# Reshaping a nanobody's interface with shikimate kinase

The starting design is a 124-residue nanobody that sits against a strand of shikimate kinase from Thermodesulfobacteriota and the helices and loops around it. Every structure and outcome here is a computed prediction, and none comes from an experiment.

Target: MKNVVLTGYRCTGKTSVGRGLATRLRRPFFDTDDLVRERTGMSVRRIVAEQGWASFRAVEKAVIADLASMQGAVVALGGGAVLDPENAAAVKENGRVIWLVADARTIVARMGEDPVSASQRPSLRGTDRLTETVQVLSERTPVYRAAADFTVDTTGKTVDDIAAEIDGFLARIPDMTPPGGTDPCGS

Starting design: QVQLQESGGGLVQTGGSLRLSCKASGRTSDVYYMAWSRQAPGKQREFVASIFWENGATYYSGSVKGRFTVSRDNAKETVYLQMNDLKPEDSAVYYCAANLDVTFSFSGSHYDYWGRGTQVTVSS

Modelled complex:
Amino acid sequence: MKNVVLTGYRCTGKTSVGRGLATRLRRPFFDTDDLVRERTGMSVRRIVAEQGWASFRAVEKAVIADLASMQGAVVALGGGAVLDPENAAAVKENGRVIWLVADARTIVARMGEDPVSASQRPSLRGTDRLTETVQVLSERTPVYRAAADFTVDTTGKTVDDIAAEIDGFLARIPDMTPPGGTDPCGS
Amino acid sequence: QVQLQESGGGLVQTGGSLRLSCKASGRTSDVYYMAWSRQAPGKQREFVASIFWENGATYYSGSVKGRFTVSRDNAKETVYLQMNDLKPEDSAVYYCAANLDVTFSFSGSHYDYWGRGTQVTVSS
Repeated sequence: MKNVVLTGYRCTGKTSVGRGLATRLRRPFFDTDDLVRERTGMSVRRIVAEQGWASFRAVEKAVIADLASMQGAVVALGGGAVLDPENAAAVKENGRVIWLVADARTIVARMGEDPVSASQRPSLRGTDRLTETVQVLSERTPVYRAAADFTVDTTGKTVDDIAAEIDGFLARIPDMTPPGGTDPCGS
Repeated sequence: QVQLQESGGGLVQTGGSLRLSCKASGRTSDVYYMAWSRQAPGKQREFVASIFWENGATYYSGSVKGRFTVSRDNAKETVYLQMNDLKPEDSAVYYCAANLDVTFSFSGSHYDYWGRGTQVTVSS
């Protein structure tokens, strides 16, 4: 049974949707940034600050390689993970990649609500943050699109709505449906 | 609440095998996964292995992959850790743990319930 892999830019809901979907499907949930932190004892921010981006990307790649060999997991990828073609190839070989999309304004609004995001850049101007988000999305969208097997627009949807949409897609693919059906909330 | 009770620890020679058991009781229907962690004297607690309660999916730390196997009873109230090819560095107190959400954690500080632990000692 192939993995479900969530990709997309930060604050598109990968972690919350991934956890909700994993609960619905009764599958284990992994977040690659959490696994990097566990393997190293350091936050992503701290690794980058003390050891540089190359060190972080190397650990991230090792984590992704381990996850790609698993069966039946739900994985939330870090926002830059699929920029590395080897990572993209690894997750697609044994998984279905779901791209979670939100417009830049929605992402910026969610950044303001996330305590972790606020602590990273709490004093940035709104327009500076929006401009950066639009630019990064423009640069990364072709990569996310190329990696994705399915795309879900998260704008204006609840976690449950998005998880149900993904579940409906997975139900049409035989190697993604576990025994016991696709209705975890049914009687 | 969930109560966890480990058993099966003991003294074993290098290259030997042990099988640990963890009996879960109480509100076990709320458990998403069980995990084994271990702590050697003077070391931090480290993740060993986990098994998802409903579907049996497993994950292993790199240091034990290929040597240890986590499994569960068909009744779904007991989890086992089969430890093969034991090494002196595997000596530790082994803890059973349970988590009430699907999010995987290696730290051990985020597990919702813990057993009291069982000692494994591997002699040279």

Residues are numbered sequentially along each chain, without an antibody numbering scheme. In the binder's CDR3, Val102 and Phe104 form backbone hydrogen bonds with the target's strand residue Phe29. Val102 and Thr103 face the target helix bearing Arg19, Ala22 and Thr23, while Phe106 and Ser107 meet the helix bearing Leu35 and Glu38.

In CDR2, Phe52 lies against the target's Arg26–Pro28 loop, Glu54 forms a salt bridge with target Arg26, and Tyr59 rests on target Phe30 and Met70. Each trial mutates the running best, initially this design, and is compared with it.

## 1. Positions 57 and 102

The first trial combines p.Ala57Ser and p.Val102Phe. Ala57, in CDR2, only grazes target Pro28, whereas Val102 nestles against target Arg19, Ala22, Thr23 and Phe29.

Predicted binding is much weaker, and both mutations are dropped. The variant cannot be placed with confidence. A phenyl ring may be too bulky between the helix and the strand, but its effect cannot be separated from the serine's.

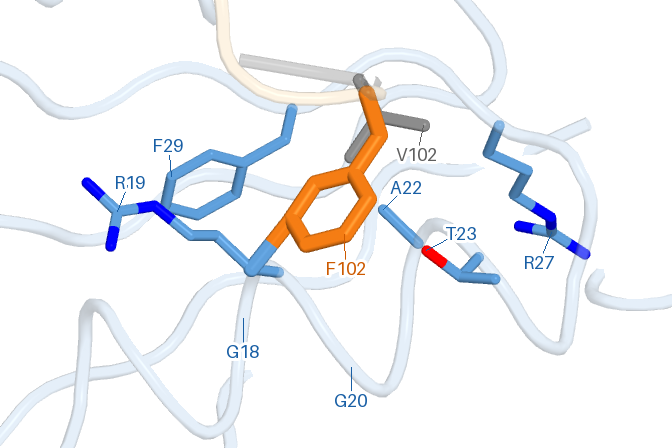
The binder's p.Val102Phe near target Arg19, Ala22, Thr23 and Phe29, with the old side chain gray, the new one orange and target residues blue. In every panel, a dashed line is a polar contact in that particular model; only those that persist from model to model count as bonds in the text.

## 2. Position 103

Thr103 hydrogen-bonds to target Arg19 and leans on target Phe29. The mutation p.Thr103Ser keeps its hydroxyl and removes its methyl group.

The result is weaker predicted binding, so threonine stays. No reliable pose emerges, but a hydroxyl alone seems insufficient. The methyl probably adds packing and helps orient the side chain.

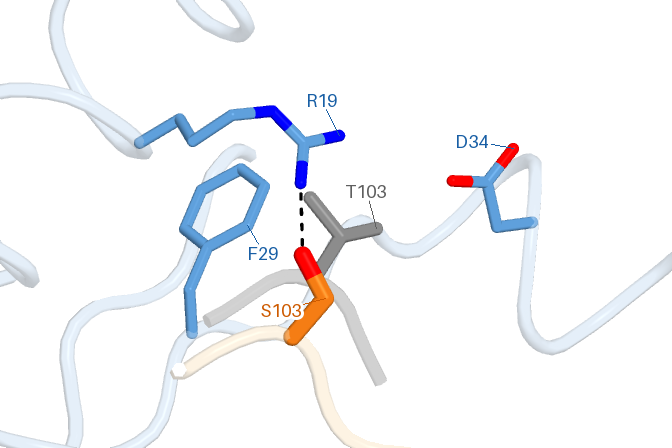
The p.Thr103Ser site with target Arg19, Phe29 and Asp34.

## 3. Positions 104 and 107

Next, p.Phe104Asn comes with p.Ser107Arg. Besides its backbone bond to target Phe29, Phe104 lies against target Phe30. Ser107 hydrogen-bonds through its backbone to target Glu38.

Predicted binding weakens sharply, and the pair is discarded. With no trustworthy pose, the cause is uncertain: asparagine gives up hydrophobic surface, arginine adds bulk and charge, and either could be costly.

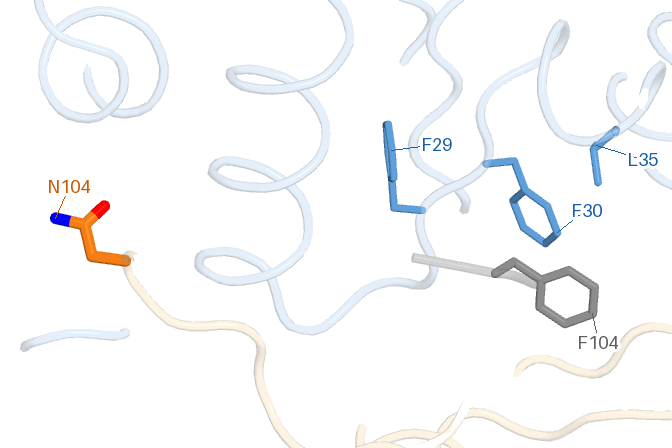
The p.Phe104Asn variant laid onto the earlier design's pose, beside target Phe29, Phe30 and Leu35.

## 4. Position 103

With p.Thr103Asn, an amide replaces the threonine that touches target Arg19 and Phe29.

This variant is predicted to bind more weakly and is set aside. Its placement is also uncertain. Asparagine can hydrogen-bond, but like serine it lacks threonine's methyl-bearing branch, which may be what suits the neighboring aromatic ring.

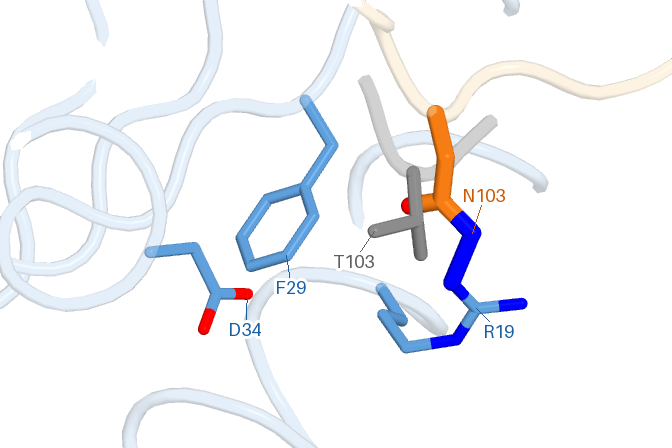
Target Arg19, Phe29 and Asp34 around the binder's p.Thr103Asn.

## 5. Position 32

In CDR1, p.Tyr32Asp puts a short acidic side chain in place of a ring that just brushes target Thr23.

Predicted binding is essentially unchanged, and the running best keeps its tyrosine. Asp32 makes no lasting contact, and the binder's Phe106 loses its packing on target Glu38. Position 32 probably lies too far toward the rim for this swap to matter.

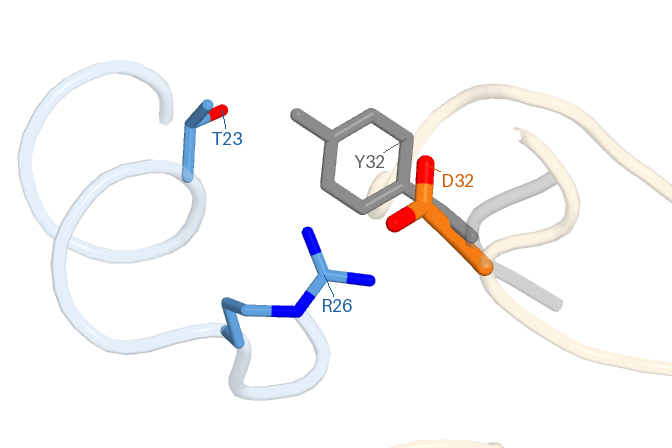
The p.Tyr32Asp site with target Thr23 and Arg26.

## 6. Position 106

Phe106 lies along target Leu35 and Glu38, and its backbone hydrogen-bonds to the glutamate. The mutation p.Phe106His makes the ring smaller and more polar.

Much weaker predicted binding follows, and phenylalanine is retained. The model finds no convincing pose. Although histidine might seem a good partner for glutamate, this patch probably needs a nonpolar ring to cover the leucine and the glutamate's aliphatic stem.

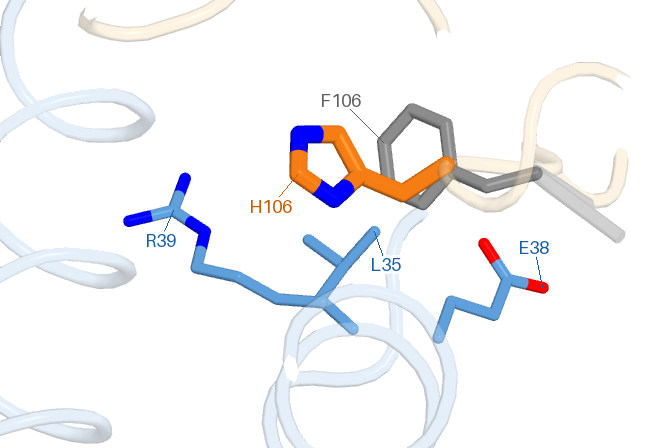
The binder's p.Phe106His beside target Leu35, Glu38 and Arg39.

## 7. Positions 57 and 104

This trial pairs p.Ala57Val with p.Phe104Ile. Ala57 barely reaches target Pro28, while Phe104 rests on target Phe30 and bonds to the backbone of target Phe29.

Predicted binding is much stronger, and the double mutant becomes the running best. Ile104 preserves the backbone bond and packs on both Pro28 and Phe30. Val57 only skims target Gln71, and Phe106 loses its packing on target Glu38.

Isoleucine's β-branch favors an extended backbone and may fit the strand better than a flat ring. That is a plausible explanation, but neither mutation is tested alone, so the gain belongs to the pair.

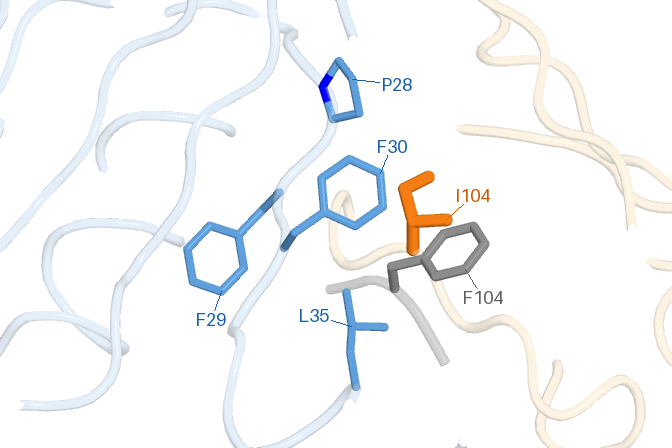
The p.Phe104Ile site with target Pro28, Phe29, Phe30 and Leu35.

## 8. Position 59

In the running best, Tyr59 spans target Pro28, Phe30 and Met70. The mutation p.Tyr59Ile offers a shorter, purely aliphatic side chain.

Binding is predicted to be weaker, so tyrosine remains. Ile59 holds Pro28 and Phe30 but misses Met70. The binder's Tyr32 and Val57 gain packing on target Arg26 and Pro28, respectively, apparently without compensating. Tyrosine's reach, and perhaps its hydroxyl, seems useful here.

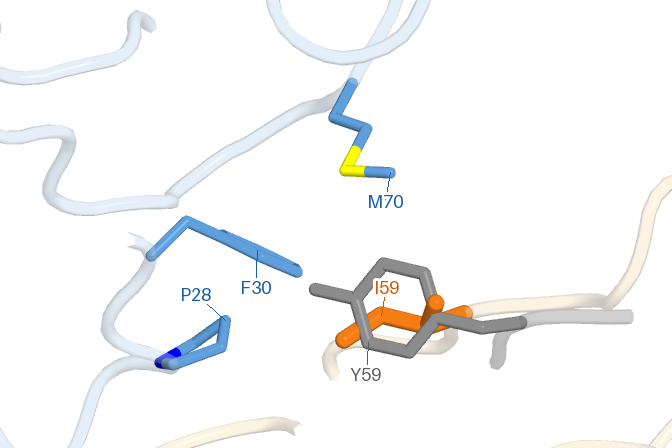
Target Pro28, Phe30 and Met70 around the binder's p.Tyr59Ile.

## 9. Positions 102 and 104

Together, p.Val102Ile and p.Ile104Val add a carbon at one position and remove one at the other. Val102 currently touches target Ala22 and Phe29, and Ile104 touches target Pro28 and Phe30.

The exchange leaves predicted binding weaker and is not kept. The backbone bonds survive, and Val104 retains isoleucine's partners, but Ile102 trades packing on Phe29 for target Arg27. The binder's Phe52 loses its packing on target Arg26, while Ser107 regains its backbone bond to target Glu38. Crowding at 102 or a looser fit at 104 could explain the loss.

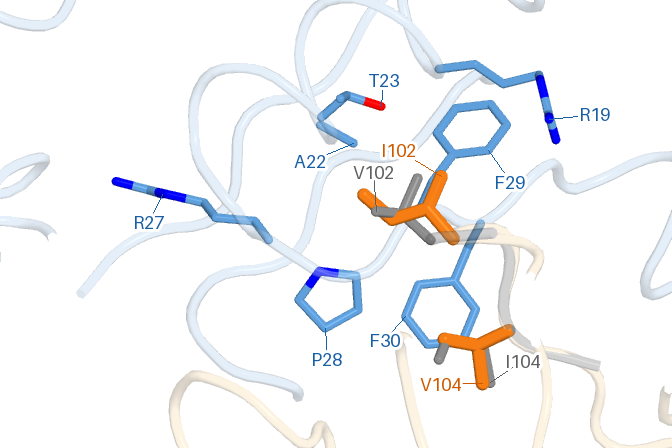
The p.Val102Ile and p.Ile104Val sites with target Arg19, Ala22, Thr23 and Arg27 through Phe30.

## 10. Position 107

Here p.Ser107Arg is tried alone, replacing a serine that makes only glancing contact with target Glu38.

Predicted binding is far weaker, and serine stays. Arg107 packs against Glu38 without forming the salt bridge their charges might suggest. The contacts do not explain so large a loss, although a long side chain could disturb the CDR3 loop.

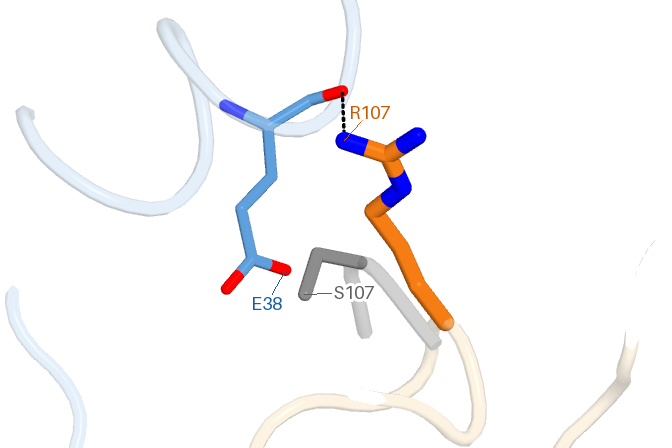
The binder's p.Ser107Arg next to target Glu38.

## 11. Position 53

The CDR2 mutation p.Trp53Leu shrinks a residue that has no persistent contact with the target.

Stronger predicted binding makes this the running best. Leu53 has no steady contact either, so the effect is presumably indirect. Lying between Phe52 and Glu54, it may help those binder residues settle against the target's Arg26 loop.

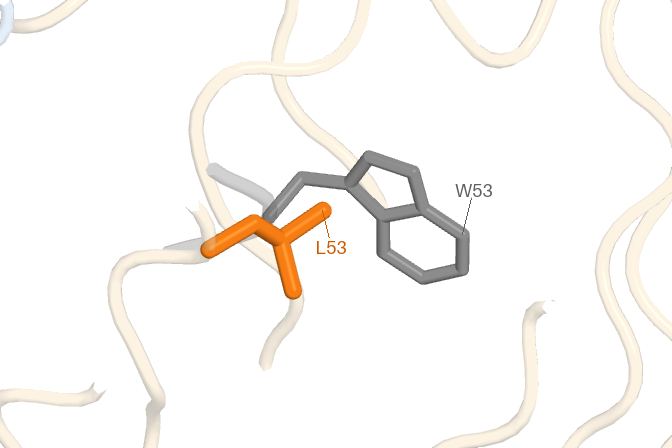
The p.Trp53Leu site, with no target residue close enough to be drawn.

## 12. Position 107

The mutation p.Ser107Arg is now made in the Leu53 background, where Ser107 packs against target Glu38.

Once again predicted binding is much weaker, and the mutation is dropped. The pose shifts, and Arg107, while touching Glu38, comes close to the like charge of target Arg37. Repulsion may contribute, but that approach is not seen in trial 10. A poor fit for arginine in this loop would account for both results.

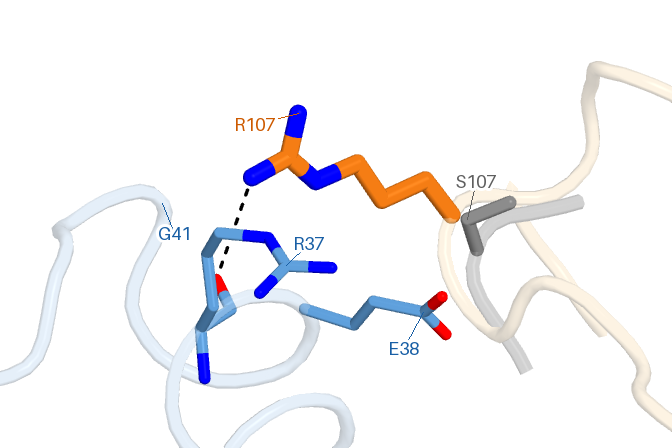
The p.Ser107Arg site with target Arg37, Glu38 and Gly41.

## 13. Position 103

With p.Thr103Gly, the side chain that hydrogen-bonds to target Arg19 and packs on target Phe29 is removed entirely.

The prediction is for weaker binding, so threonine is kept. Gly103 scarcely touches either partner, and packing on target Pro28 passes from the binder's Tyr59 to Val57. Taken with serine and asparagine, this suggests that threonine's branched shape both supplies contact and steadies the backbone.

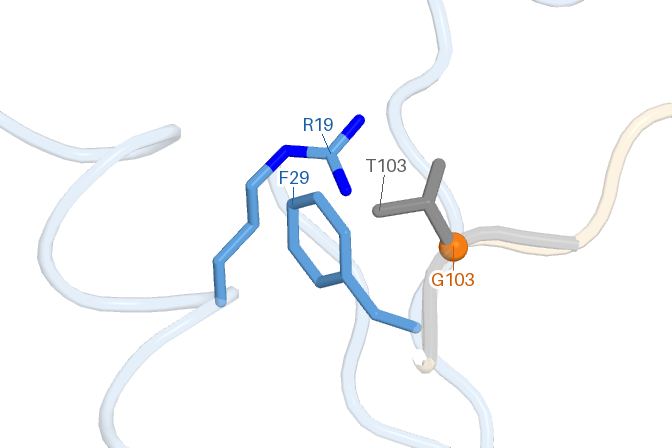
Target Arg19 and Phe29 beside the binder's p.Thr103Gly.

## 14. Position 101

Asp101, in CDR3, lightly touches target Arg19. The mutation p.Asp101Glu keeps the charge and adds a methylene.

Predicted binding comes out weaker, and aspartate remains. Despite its greater reach, Glu101 makes no stable contact. The shorter, less flexible aspartate may hold its carboxylate in a better position.

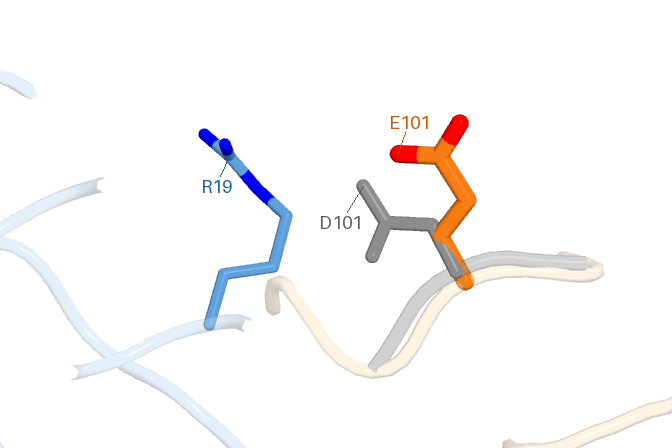
The p.Asp101Glu site and target Arg19.

## 15. Position 99

Near the base of CDR3, p.Asn99Ser shortens a polar residue that makes no sustained contact with the target.

Predicted binding is stronger, and the mutation is kept. Ser99 has no steady contact either, but the pose shifts. The binder's Asn55 gains a hydrogen bond to the backbone of target Gly72, and Val57 settles onto target Pro28 and Phe30. Meanwhile, Tyr59 leaves target Pro28 and Met70, and Val102 loses its packing on target Phe29. The smaller residue probably lets CDR3 adjust, reseating CDR2 as well.

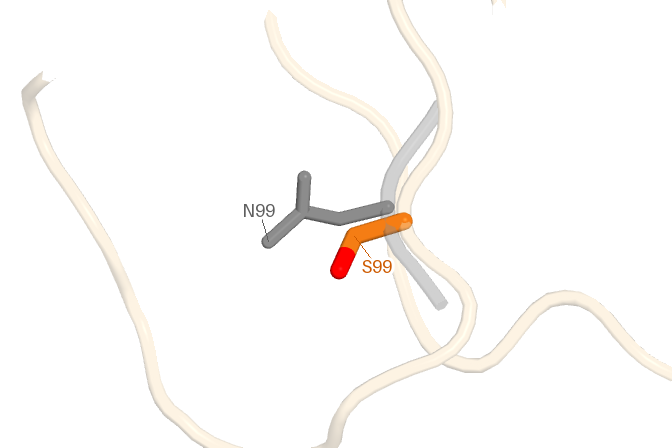
The p.Asn99Ser site, with no target residue near enough to be shown.

## The final design

The overall best carries p.Trp53Leu, p.Ala57Val, p.Asn99Ser and p.Phe104Ile. Its interface is modelled with confidence, and its predicted binding is much stronger than the starting design's.

Final design: QVQLQESGGGLVQTGGSLRLSCKASGRTSDVYYMAWSRQAPGKQREFVASIFLENGVTYYSGSVKGRFTVSRDNAKETVYLQMNDLKPEDSAVYYCAASLDVTISFSGSHYDYWGRGTQVTVSS

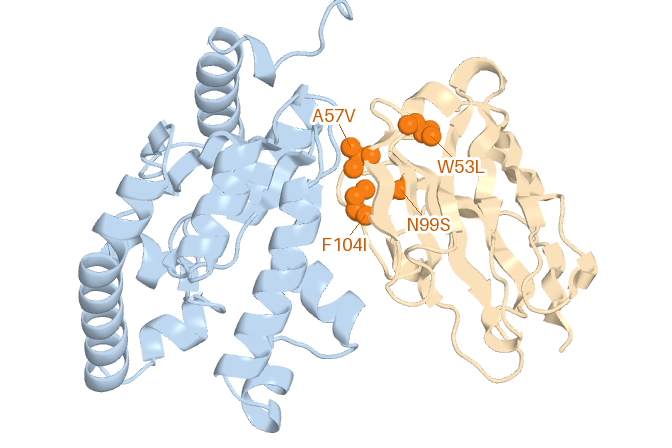
The whole final complex, with the target pale blue, the binder pale orange and side chains that differ from the start as orange spheres.

## What this target wants

The predictions favor a CDR3 whose backbone pairs with target Phe29 through positions 102 and 104, flanked by compact, branched side chains. Val102 fits against target Arg19, Ala22 and Thr23, Thr103 rests on Phe29, and Ile104 covers Pro28 and Phe30. Position 106 suits a nonpolar ring lying across target Asp34, Leu35 and Glu38.

In CDR2, the favored design has Phe52 on the target's Arg26–Pro28 loop, Asn55 bonded to Gly72, and a small hydrophobic Val57 on Pro28 and Phe30. Tyr59 packs on target Phe30 and Leu35 and hydrogen-bonds to Glu38. Around this core, the binder's Glu54, Asp101 and framework Lys65 form salt bridges with target Arg26, Arg19 and Asp66, respectively. Smaller residues at 53 and 99 are also favored, apparently through indirect effects.

The predictions argue against arginine at 107, histidine at 106, isoleucine at 59, glutamate at 101, and serine, asparagine or glycine at 103. Larger residues at 102, asparagine or valine at 104, and serine at 57 also deserve caution, although each is tested only alongside another mutation.